Side-chain swaps in a nanobody modelled against a bacterial DUF1638 protein

The target was a bacterial DUF1638 domain-containing protein.

Target sequence: MTESGPCPPTLVVCSVFAAEVEALWQIHWPALRIRVVRSMLHVCPARLGEQLEAIVEEERRSGRGVVLVYGDCYVGMRQLAAQPGVVLTKGANCAELLLGRERYRRDARDGAYFLLPEWAQRGERFFAHELGLDRANARGLMGDLHRLIVYLDTGMLPVPQEKLRAIADYCGLPWESRATPLDCLHSAISEALGRLDESVIAG

Starting nanobody, numbered sequentially along the chain: QVQLVESGGGLVRTGGSLRLSCAASGSINRDHVFKWYRQAPGLQREWIATIIGGDRAKYASSVEGRFTGSRENEETVYLYLNNLEPEDTAVYYCEVFNIRRFLFYWGQGTQVTVSS

Predicted structure:
């Protein structure tokens, strides 16, 4: 069967960068479907897996291909993406998807802790509640693993300087904002869409 | 490379409405996203909206529900200001940026004055 289906594929997106992906989607792929999944931190990875599996099953039963705009976020992610008509973007996590592999690896080696805009909007509550780290534990862990907090400024929202100062003080680290153009995220989604088309043809 | 001209500002009474326009020219394309800011005398510039496309936009909490942004085409966006209050008095600025290249351009601003 070589006939193209009438159903455009669906982008399934983590809420932590939904604004960025929605902008790219509306500009470059407005015919695709988009589904945003509420961010679930590592404290609840089983619930993320259940939600993604349910969404993928629903889209596949409707005859639609799926691009998962995610890193390798839970143990079942690669198995989920191995299904016919399902493709996962290449990247370890959301920060790598935004920065690209080269910039991500260089900045991480230099001690960066990457802070996405959606996380920064939560202020120090992100560390206290989402990560379960009180001030003393945050300072200890962050100082052992990192040298600075790097806010990924995608230009979609203003840089939340007050909240970044509060986060930096909470963690005992300096902070800076770095320009994060969306060209790498665009390329990651485009590449995955290309693989999806090949998967549909072959499968 | 990109020039922006804001228009539509003026004097209006409390509770009134205005439509602001931002017209872009030069090397503008669909990767350019428009933002609105405002600056009252003696205050820092305040972000108020990011216009992604069509009627899709993000708003600051201070204006959500009262202001509506839209994009007519690649070169033109509007900001509809409703239920205006004296604290909305400011110079309103349009900014455009390329989301894939992180390049920004600003307009010269348009004055909005809300009288009681």
């Amino acid at each position: 069967m070589t006939e193209s289906g009438p159903c455009p594929p669906t982008l399934v997106v983590c809420s932590v960068f939904a604004a960025e992906v929605e902008a790219l989607w509306q500009i470059h792929w407005p015919a695709l479907r988009i589904r945003v999944v509420r961010s679930m931190l590592h404290v609840c990875p089983a619930r993320l897996g259940e939600q993604l599996e349910a969404i993928v099953e629903e889209e596949r039963r409707s005859g639609r291909g799926v691009v998962l705009v995610y890193g390798d976020c839970y143990v079942g992610m690669r198995q989920l993406a191995a299904q016919p008509g399902v493709v996962l973007t290449k990247g370890a996590n959301c920060a790598e998807l935004l920065l690209g592999r080269e910039r991500y690896r260089r900045d991480a080696r230099d001690g960066a802790y990457f802070l996405l805009p959606e996380w920064a909007q939560r202020g120090e509550r992100f560390f206290a509640h989402e990560l379960g780290l009180d001030r003393a534990n945050a300072r200890g862990l962050m100082g052992d693993l990192h040298r600075l907090i790097v806010y990924l400024d995608t230009g979609m929202l203003p840089v939340p300087q007050e909240k970044l100062r509060a986060i930096a003080d909470y963690c005992g680290l300096p902070w800076e904002s770095r320009a994060t153009p969306l060209d790498c995220l665009h390329s990651a989604i485009s590449e995955a869409l290309g693989r999806l088309d090949e998967s549909v043809i072959a499968g | 490379q990109v020039q922006l001209v804001e228009s539509g500002g003026g004097l209006v009474r409390t509770g009134g409405s205005l439509r602001l326009s931002c017209a872009a020219s030069g090397s503008i394309n669909r990767d350019h996203v428009f933002k609105w800011y405002r600056q009252a005398p003696g205050l820092q510039r305040e972000w108020i909206a990011t216009i992604i496309g069509g009627d899709r936009a993000k708003y600051a909490s201070s204006v959500e529900g009262r202001f509506t942004g839209s994009r007519e085409n690649e070169e033109t966006v509007y900001l509809y200001l409703n239920n205006l209050e004296p604290e909305d008095t400011a110079v309103y600025y349009c900014e455009v940026f390329n989301i894939r290249r992180f390049l920004f351009y600003w307009g010269q601003g348009t004055q909005v004055t809300v009288s009681s």

All structures and changes in binding were computed, and none was measured in the laboratory.

The first nanobody mutant, T50G+I52N+F97L, was predicted to bind worse than the starting design. In CDR2, T50 had hydrogen-bonded to the backbone of target M156 and I52 had rested against target A23 and M156, while F97 in CDR3 had covered target G155 and M156. The mutant could not be placed reliably, possibly because it stripped so much from around one target loop.

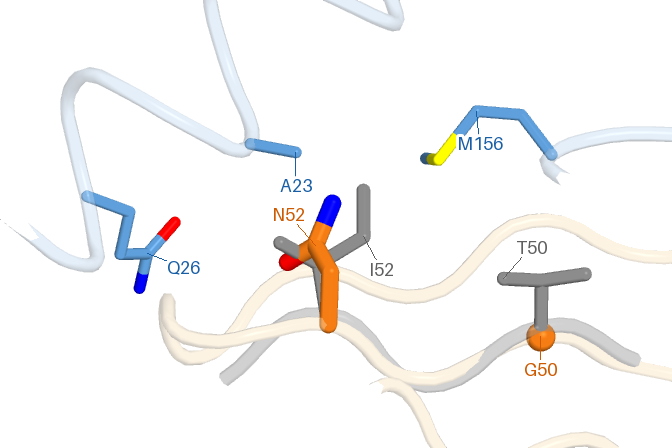
Nanobody swaps I52N and T50G overlaid on the earlier pose near target A23, Q26 and M156, with old side chains in gray, new ones in orange and target residues in blue. Dashes in these pictures mark polar contacts in a single prediction; a bond that most other predictions lack is treated as absent in the text.

N98D+F102N+F104Y, all in CDR3, left predicted binding about the same. F102 had lain against target D153, T154, A179 and P181. The smaller, polar N102 hydrogen-bonded to the backbone of target D153 and touched A179, T180 and P181, which may have offset the missing ring. Neither D98 nor Y104 made a lasting contact, and the starting design remained the running best.

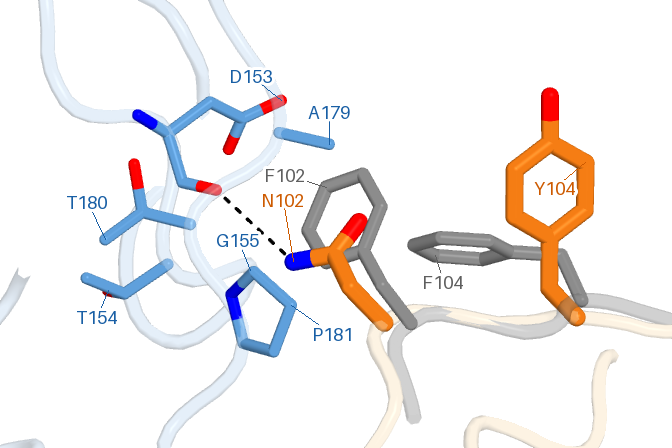
F102N and F104Y beside target D153 to G155 and A179 to P181.

Binding was predicted to be worse for T50P+F102L+F104L. Proline removed the hydroxyl at position 50 and may have strained the CDR2 strand. The leucines replaced the well-engaged F102 ring and F104, which had only grazed target G155. No dependable complex emerged to separate these effects.

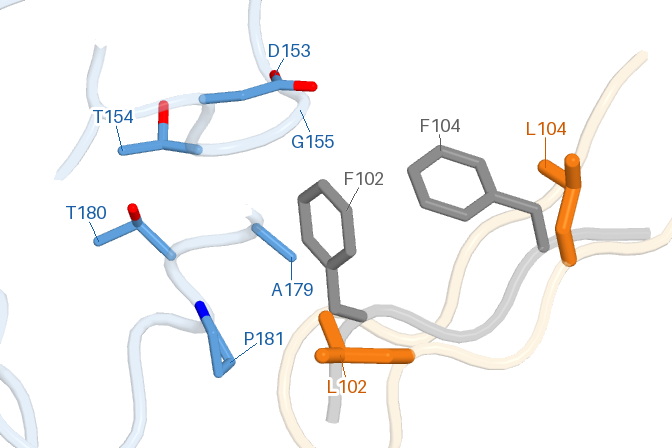
F102L and F104L overlaid on the earlier pose near target D153 to G155 and A179 to P181.

The mutant D31S+F97D+I99W was also predicted to bind worse. D31 in CDR1 had hydrogen-bonded to target H28, and I99 in CDR3 had sat against target L24 and L182, with a backbone hydrogen bond to the latter. The new pose was uncertain, but a charge beside target M156 and a bulky indole beside those leucines were both plausible liabilities.

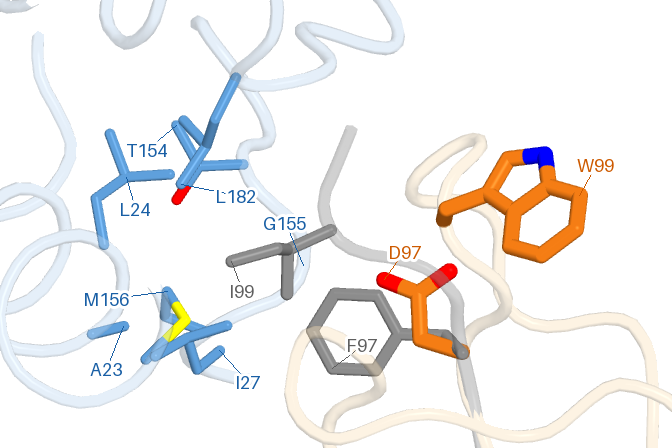
I99W and F97D overlaid on the earlier pose near target L24, G155, M156 and L182.

V33Y+F97R+I99L gave worse predicted binding, again without a trustworthy pose. It enlarged CDR1 residue V33, which had lightly touched target I27, put a positive charge in place of the F97 ring and shifted the branch point of side chain 99. Crowding or a poorly accommodated charge could have been responsible.

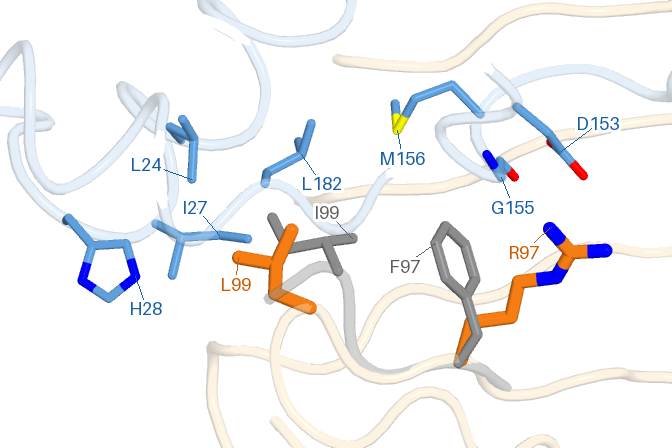
I99L and F97R overlaid on the earlier pose near target L24, G155, M156 and L182.

With R30S+D31G+F104L, the nanobody was predicted to bind worse. R30 had leaned on target I27 and hydrogen-bonded to its backbone, and D31 had bonded to target H28. Shortening both probably loosened the hold of CDR1 on this helix, although the mutant's position was unresolved and F104L may have contributed.

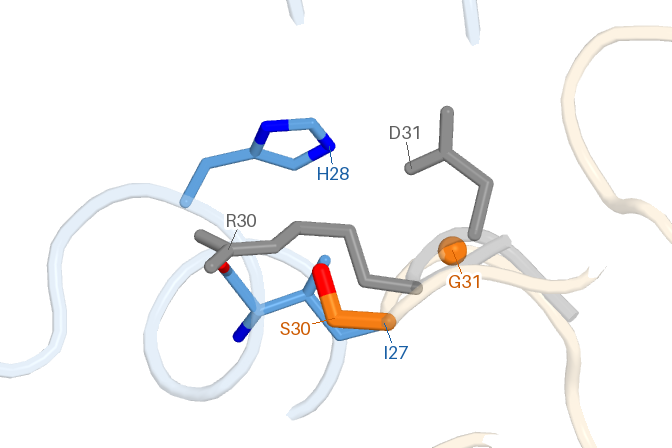
R30S and D31G overlaid on the earlier pose near target I27 and H28.

V33I+R56F+F102H was predicted to bind better and became the running best. H102 kept a ring against target D153, T154, A179 and P181, reached T180 and hydrogen-bonded to the D153 backbone. In CDR2, F56 gave up the salt bridge from R56 to target E22, and the contact with W25, but lay against E22 and Q26. I33 only brushed target I27 and M156. Pairing a ring with a polar group at 102 may have helped, though no swap was isolated.

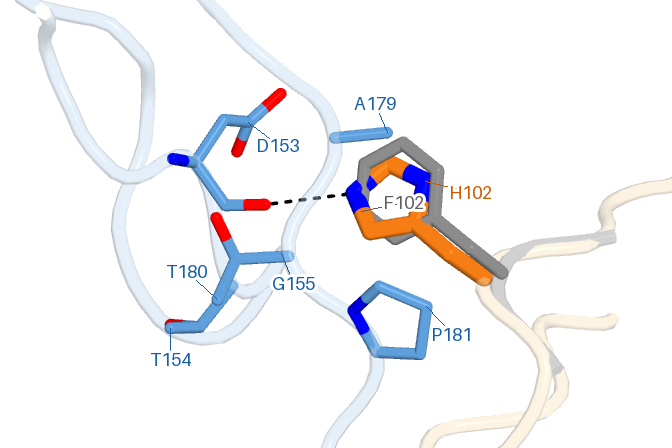
F102H among target D153 to G155 and A179 to P181.

The single swap H102R was predicted to bind far worse, and the complex could no longer be modelled with confidence. Arginine can donate hydrogen bonds, and target D153 and D183 were nearby, yet it did not substitute for histidine. The long, charged side chain probably fitted poorly where the compact ring had lain between target T154 and P181.

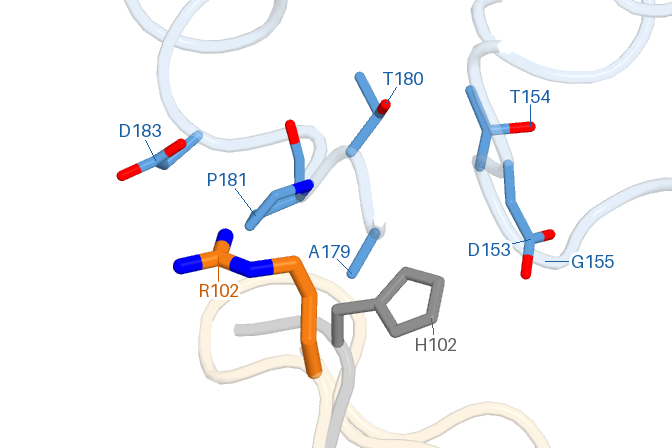
H102R overlaid on the earlier pose near target D153, T154, P181 and D183.

For I33M+K35S+I52R, predicted binding was worse. The nanobody adopted a different pose, with M33 against target L145. S35 did not reproduce the hydrogen bond from K35 to the backbone of target G155, and R52 found no stable partner where I52 had met target A23, Q26 and I27. Losing either anchor might have prompted the shift.

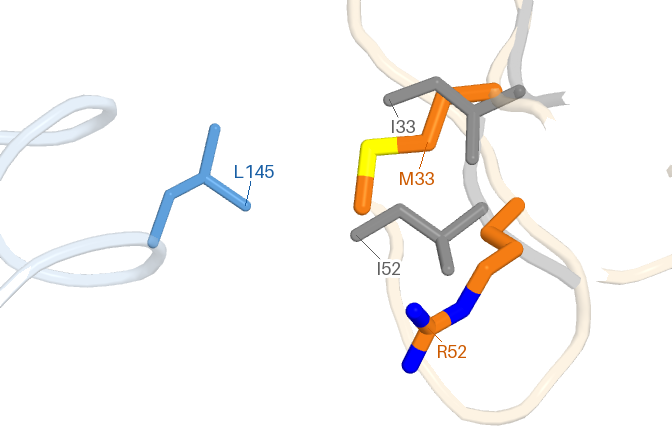
I52R and I33M, with the earlier nanobody overlaid on the mutant's pose and target L145 drawn.

R100K, in CDR3, was predicted to bind better and was carried forward. Lysine retained the positive charge and the contacts with target D183 and H186, and also reached target H28, while nanobody I99 lost a contact with target A23. The slimmer tip may have fitted more easily, although the H28 contact came and went in later models.

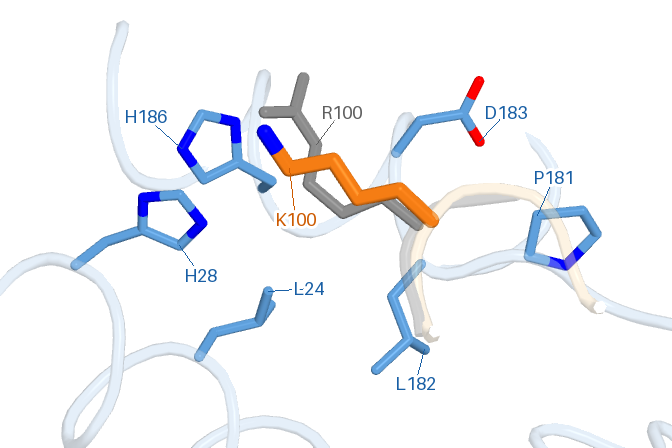
R100K beside target H28, D183 and H186.

T50I+K58Y+H102Y was predicted to bind better still and became the running best. T50 had by then only skimmed target M156, whereas I50 settled against it, a good nonpolar match. In CDR2, Y58 exchanged the salt bridge that K58 had been making with target E22 for a hydrogen bond, and lay on target A19. Y102 hydrogen-bonded to target D153 and reached G155, though no longer T180. Nanobody F97 and I99 lost contact with target M156. Any of the swaps could have supplied the gain.

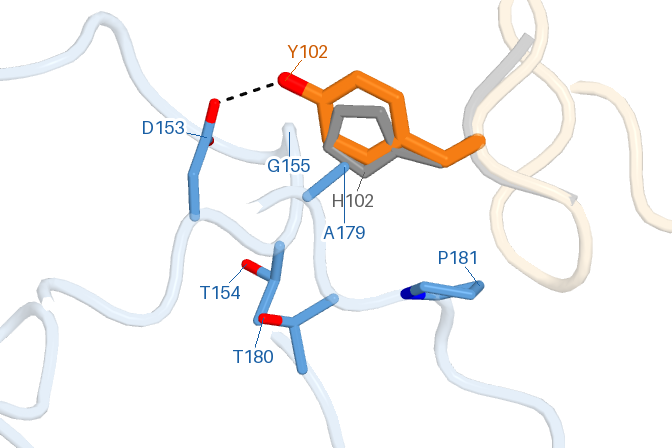
H102Y among target D153 to G155 and A179 to P181.

The mutant I52L+G53S+Y102N was predicted to bind far worse. L52 kept target A23 but lost Q26 and I27, although S53 added a hydrogen bond to Q26. N102 bonded to the backbone of target D153 and touched A179 and P181, leaving T154 and G155 uncovered. Asparagine had been tolerated in an earlier combination, so the drop may have reflected the CDR2 swaps, the loss of tyrosine rather than phenylalanine, or both.

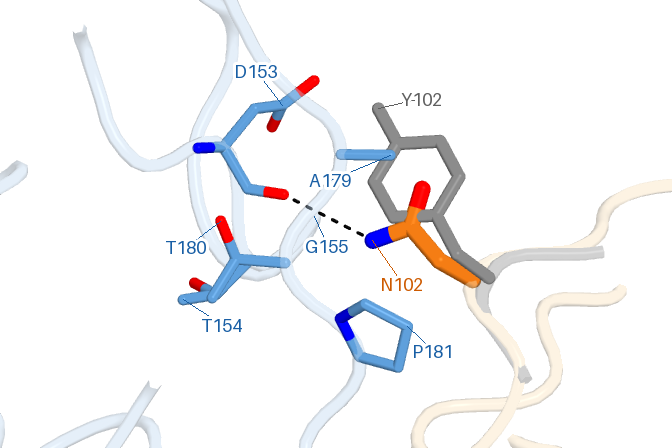
Y102N among target D153 to G155 and A179 to P181.

I33V, which restored the starting residue, was predicted to bind better and entered the running best. I33 had made glancing contacts with target I27 and M156, and V33 kept only the one with I27. These contacts did not explain the gain. The result did suggest that V33I had been a passenger in its earlier combination.

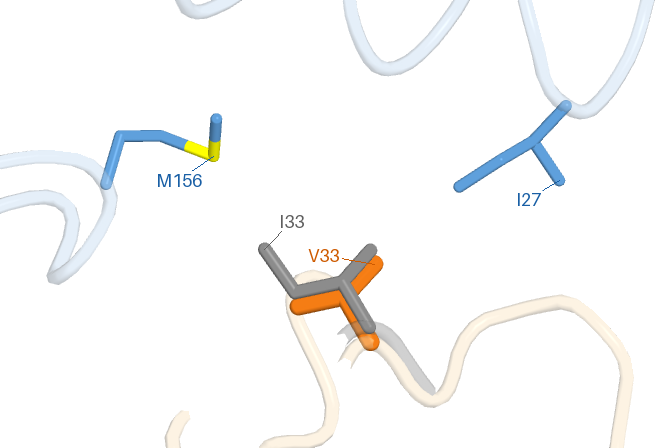
I33V near target I27 and M156.

Predicted binding became worse with F56I. Isoleucine stayed against target Q26 but touched W25 in place of E22. A flat ring may have covered the E22 and Q26 side chains on this helix better than a shorter, branched group could, so hydrophobicity alone seemed insufficient.

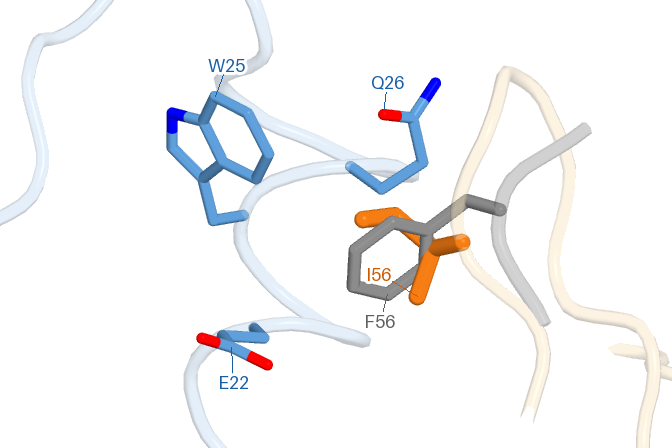
F56I beside target E22, W25 and Q26.

Y58I+R101D+Y102I was predicted to bind far worse. I58 lost the hydrogen bond to target E22 and scarcely reached A19. I102 touched target T154 and A179 to P181 but lost D153 and G155. Position 101 stayed marginal beside target P181 despite its reversed charge, and nanobody R30 lost contact with target H28. Removing both tyrosines, with their rings and hydroxyls, was a likely cause.

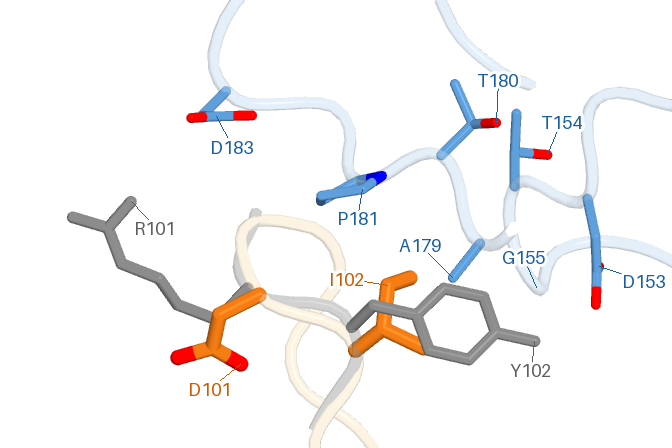
Y102I and R101D near target D153, T154, P181 and D183.

The swap I50M was predicted to bind worse. Both side chains rested against target M156, so the contacts offered no explanation. The stiffer, beta-branched isoleucine may simply have suited the CDR2 strand better than flexible methionine.

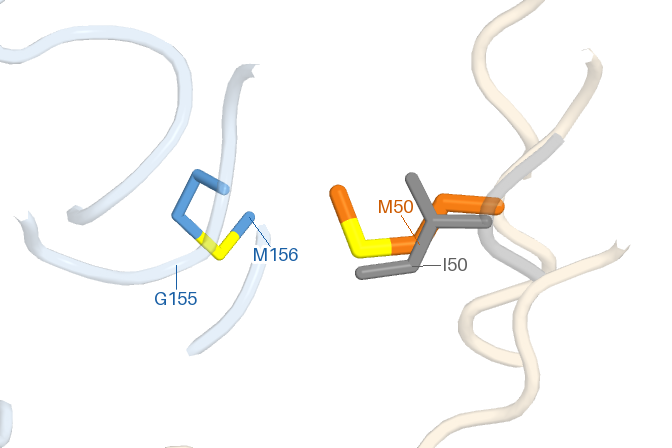
I50M beside target G155 and M156.

With Y102P, predicted binding was far worse. Proline lost the hydrogen bond to target D153 and the contacts with T154 and G155, and only grazed A179 and P181. It may also have bent CDR3. Elsewhere, nanobody W47 lost target L157, and new contacts from Y58 to target M156 and from K100 to target H28 did not compensate.

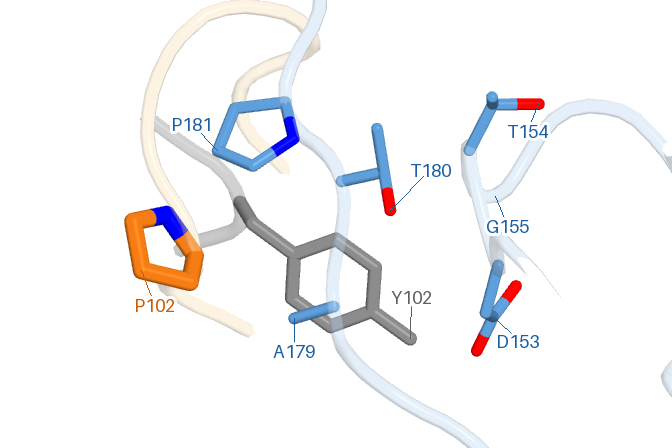
Y102P among target D153 to G155 and A179 to P181.

F97T was predicted to bind far worse. F97 had lain against target G155, which threonine hardly reached, and nanobody Y102 lost its contact with target T154. Glycine leaves the backbone exposed, so a broad ring probably covered it well and may have helped to position Y102. This agreed with the outcomes of the combinations carrying leucine, aspartate or arginine at 97.

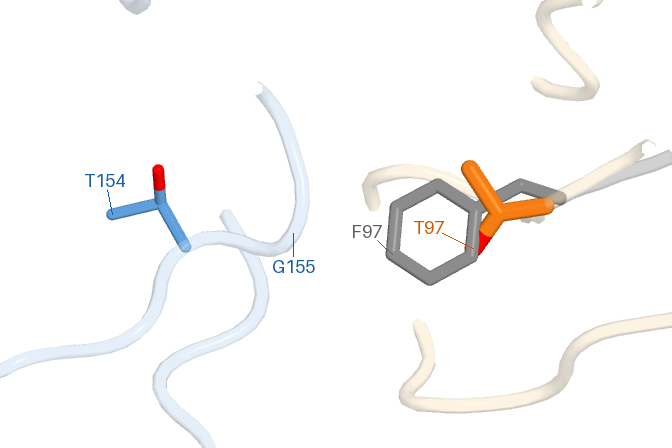
F97T beside target T154 and G155.

The best design overall was the running best reached with I33V, which differed from the start by T50I+R56F+K58Y+R100K+F102Y. It was predicted to bind far better than the starting nanobody, and its interface was modelled with confidence.

Final sequence: QVQLVESGGGLVRTGGSLRLSCAASGSINRDHVFKWYRQAPGLQREWIAIIIGGDFAYYASSVEGRFTGSRENEETVYLYLNNLEPEDTAVYYCEVFNIKRYLFYWGQGTQVTVSS

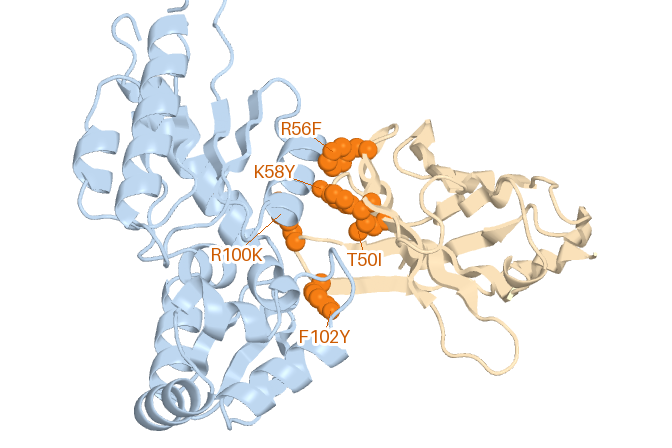
The final complex, with the target in pale blue, the nanobody in pale orange and the side chains that differ from the start as orange spheres.

Taken together, the predictions favored close coverage of the target loop from T154 to P158. On the nanobody, this meant phenylalanine at 97 over target G155, isoleucine at 50 against target M156, and a ring with a polar group at 102, spanning target D153 to G155, A179 and P181. Tyrosine filled that role in the best design. Nanobody K35 bonded to the target G155 backbone, and framework residue W47, which was never varied, covered target L157 and P158.

Along the helical face from target A19 to H28, the favored designs carried aromatic residues at nanobody positions 56 and 58, with Y58 hydrogen-bonded to target E22. They kept I52 against target A23, Q26 and I27, a small valine at 33, and R30 and D31 bonded to target H28. In CDR3, I99 paired with the backbone of target L182, and lysine was preferred to arginine at 100, beside target D183 and H186. Support for nanobody positions 30, 31, 35, 52, 58 and 99 came only from combined swaps and modelled contacts.

The predictions argued most clearly against arginine or proline at nanobody position 102 and threonine at 97. They also disfavored isoleucine at 56 or 33 and methionine at 50, indicating that side-chain shape mattered even among nonpolar residues.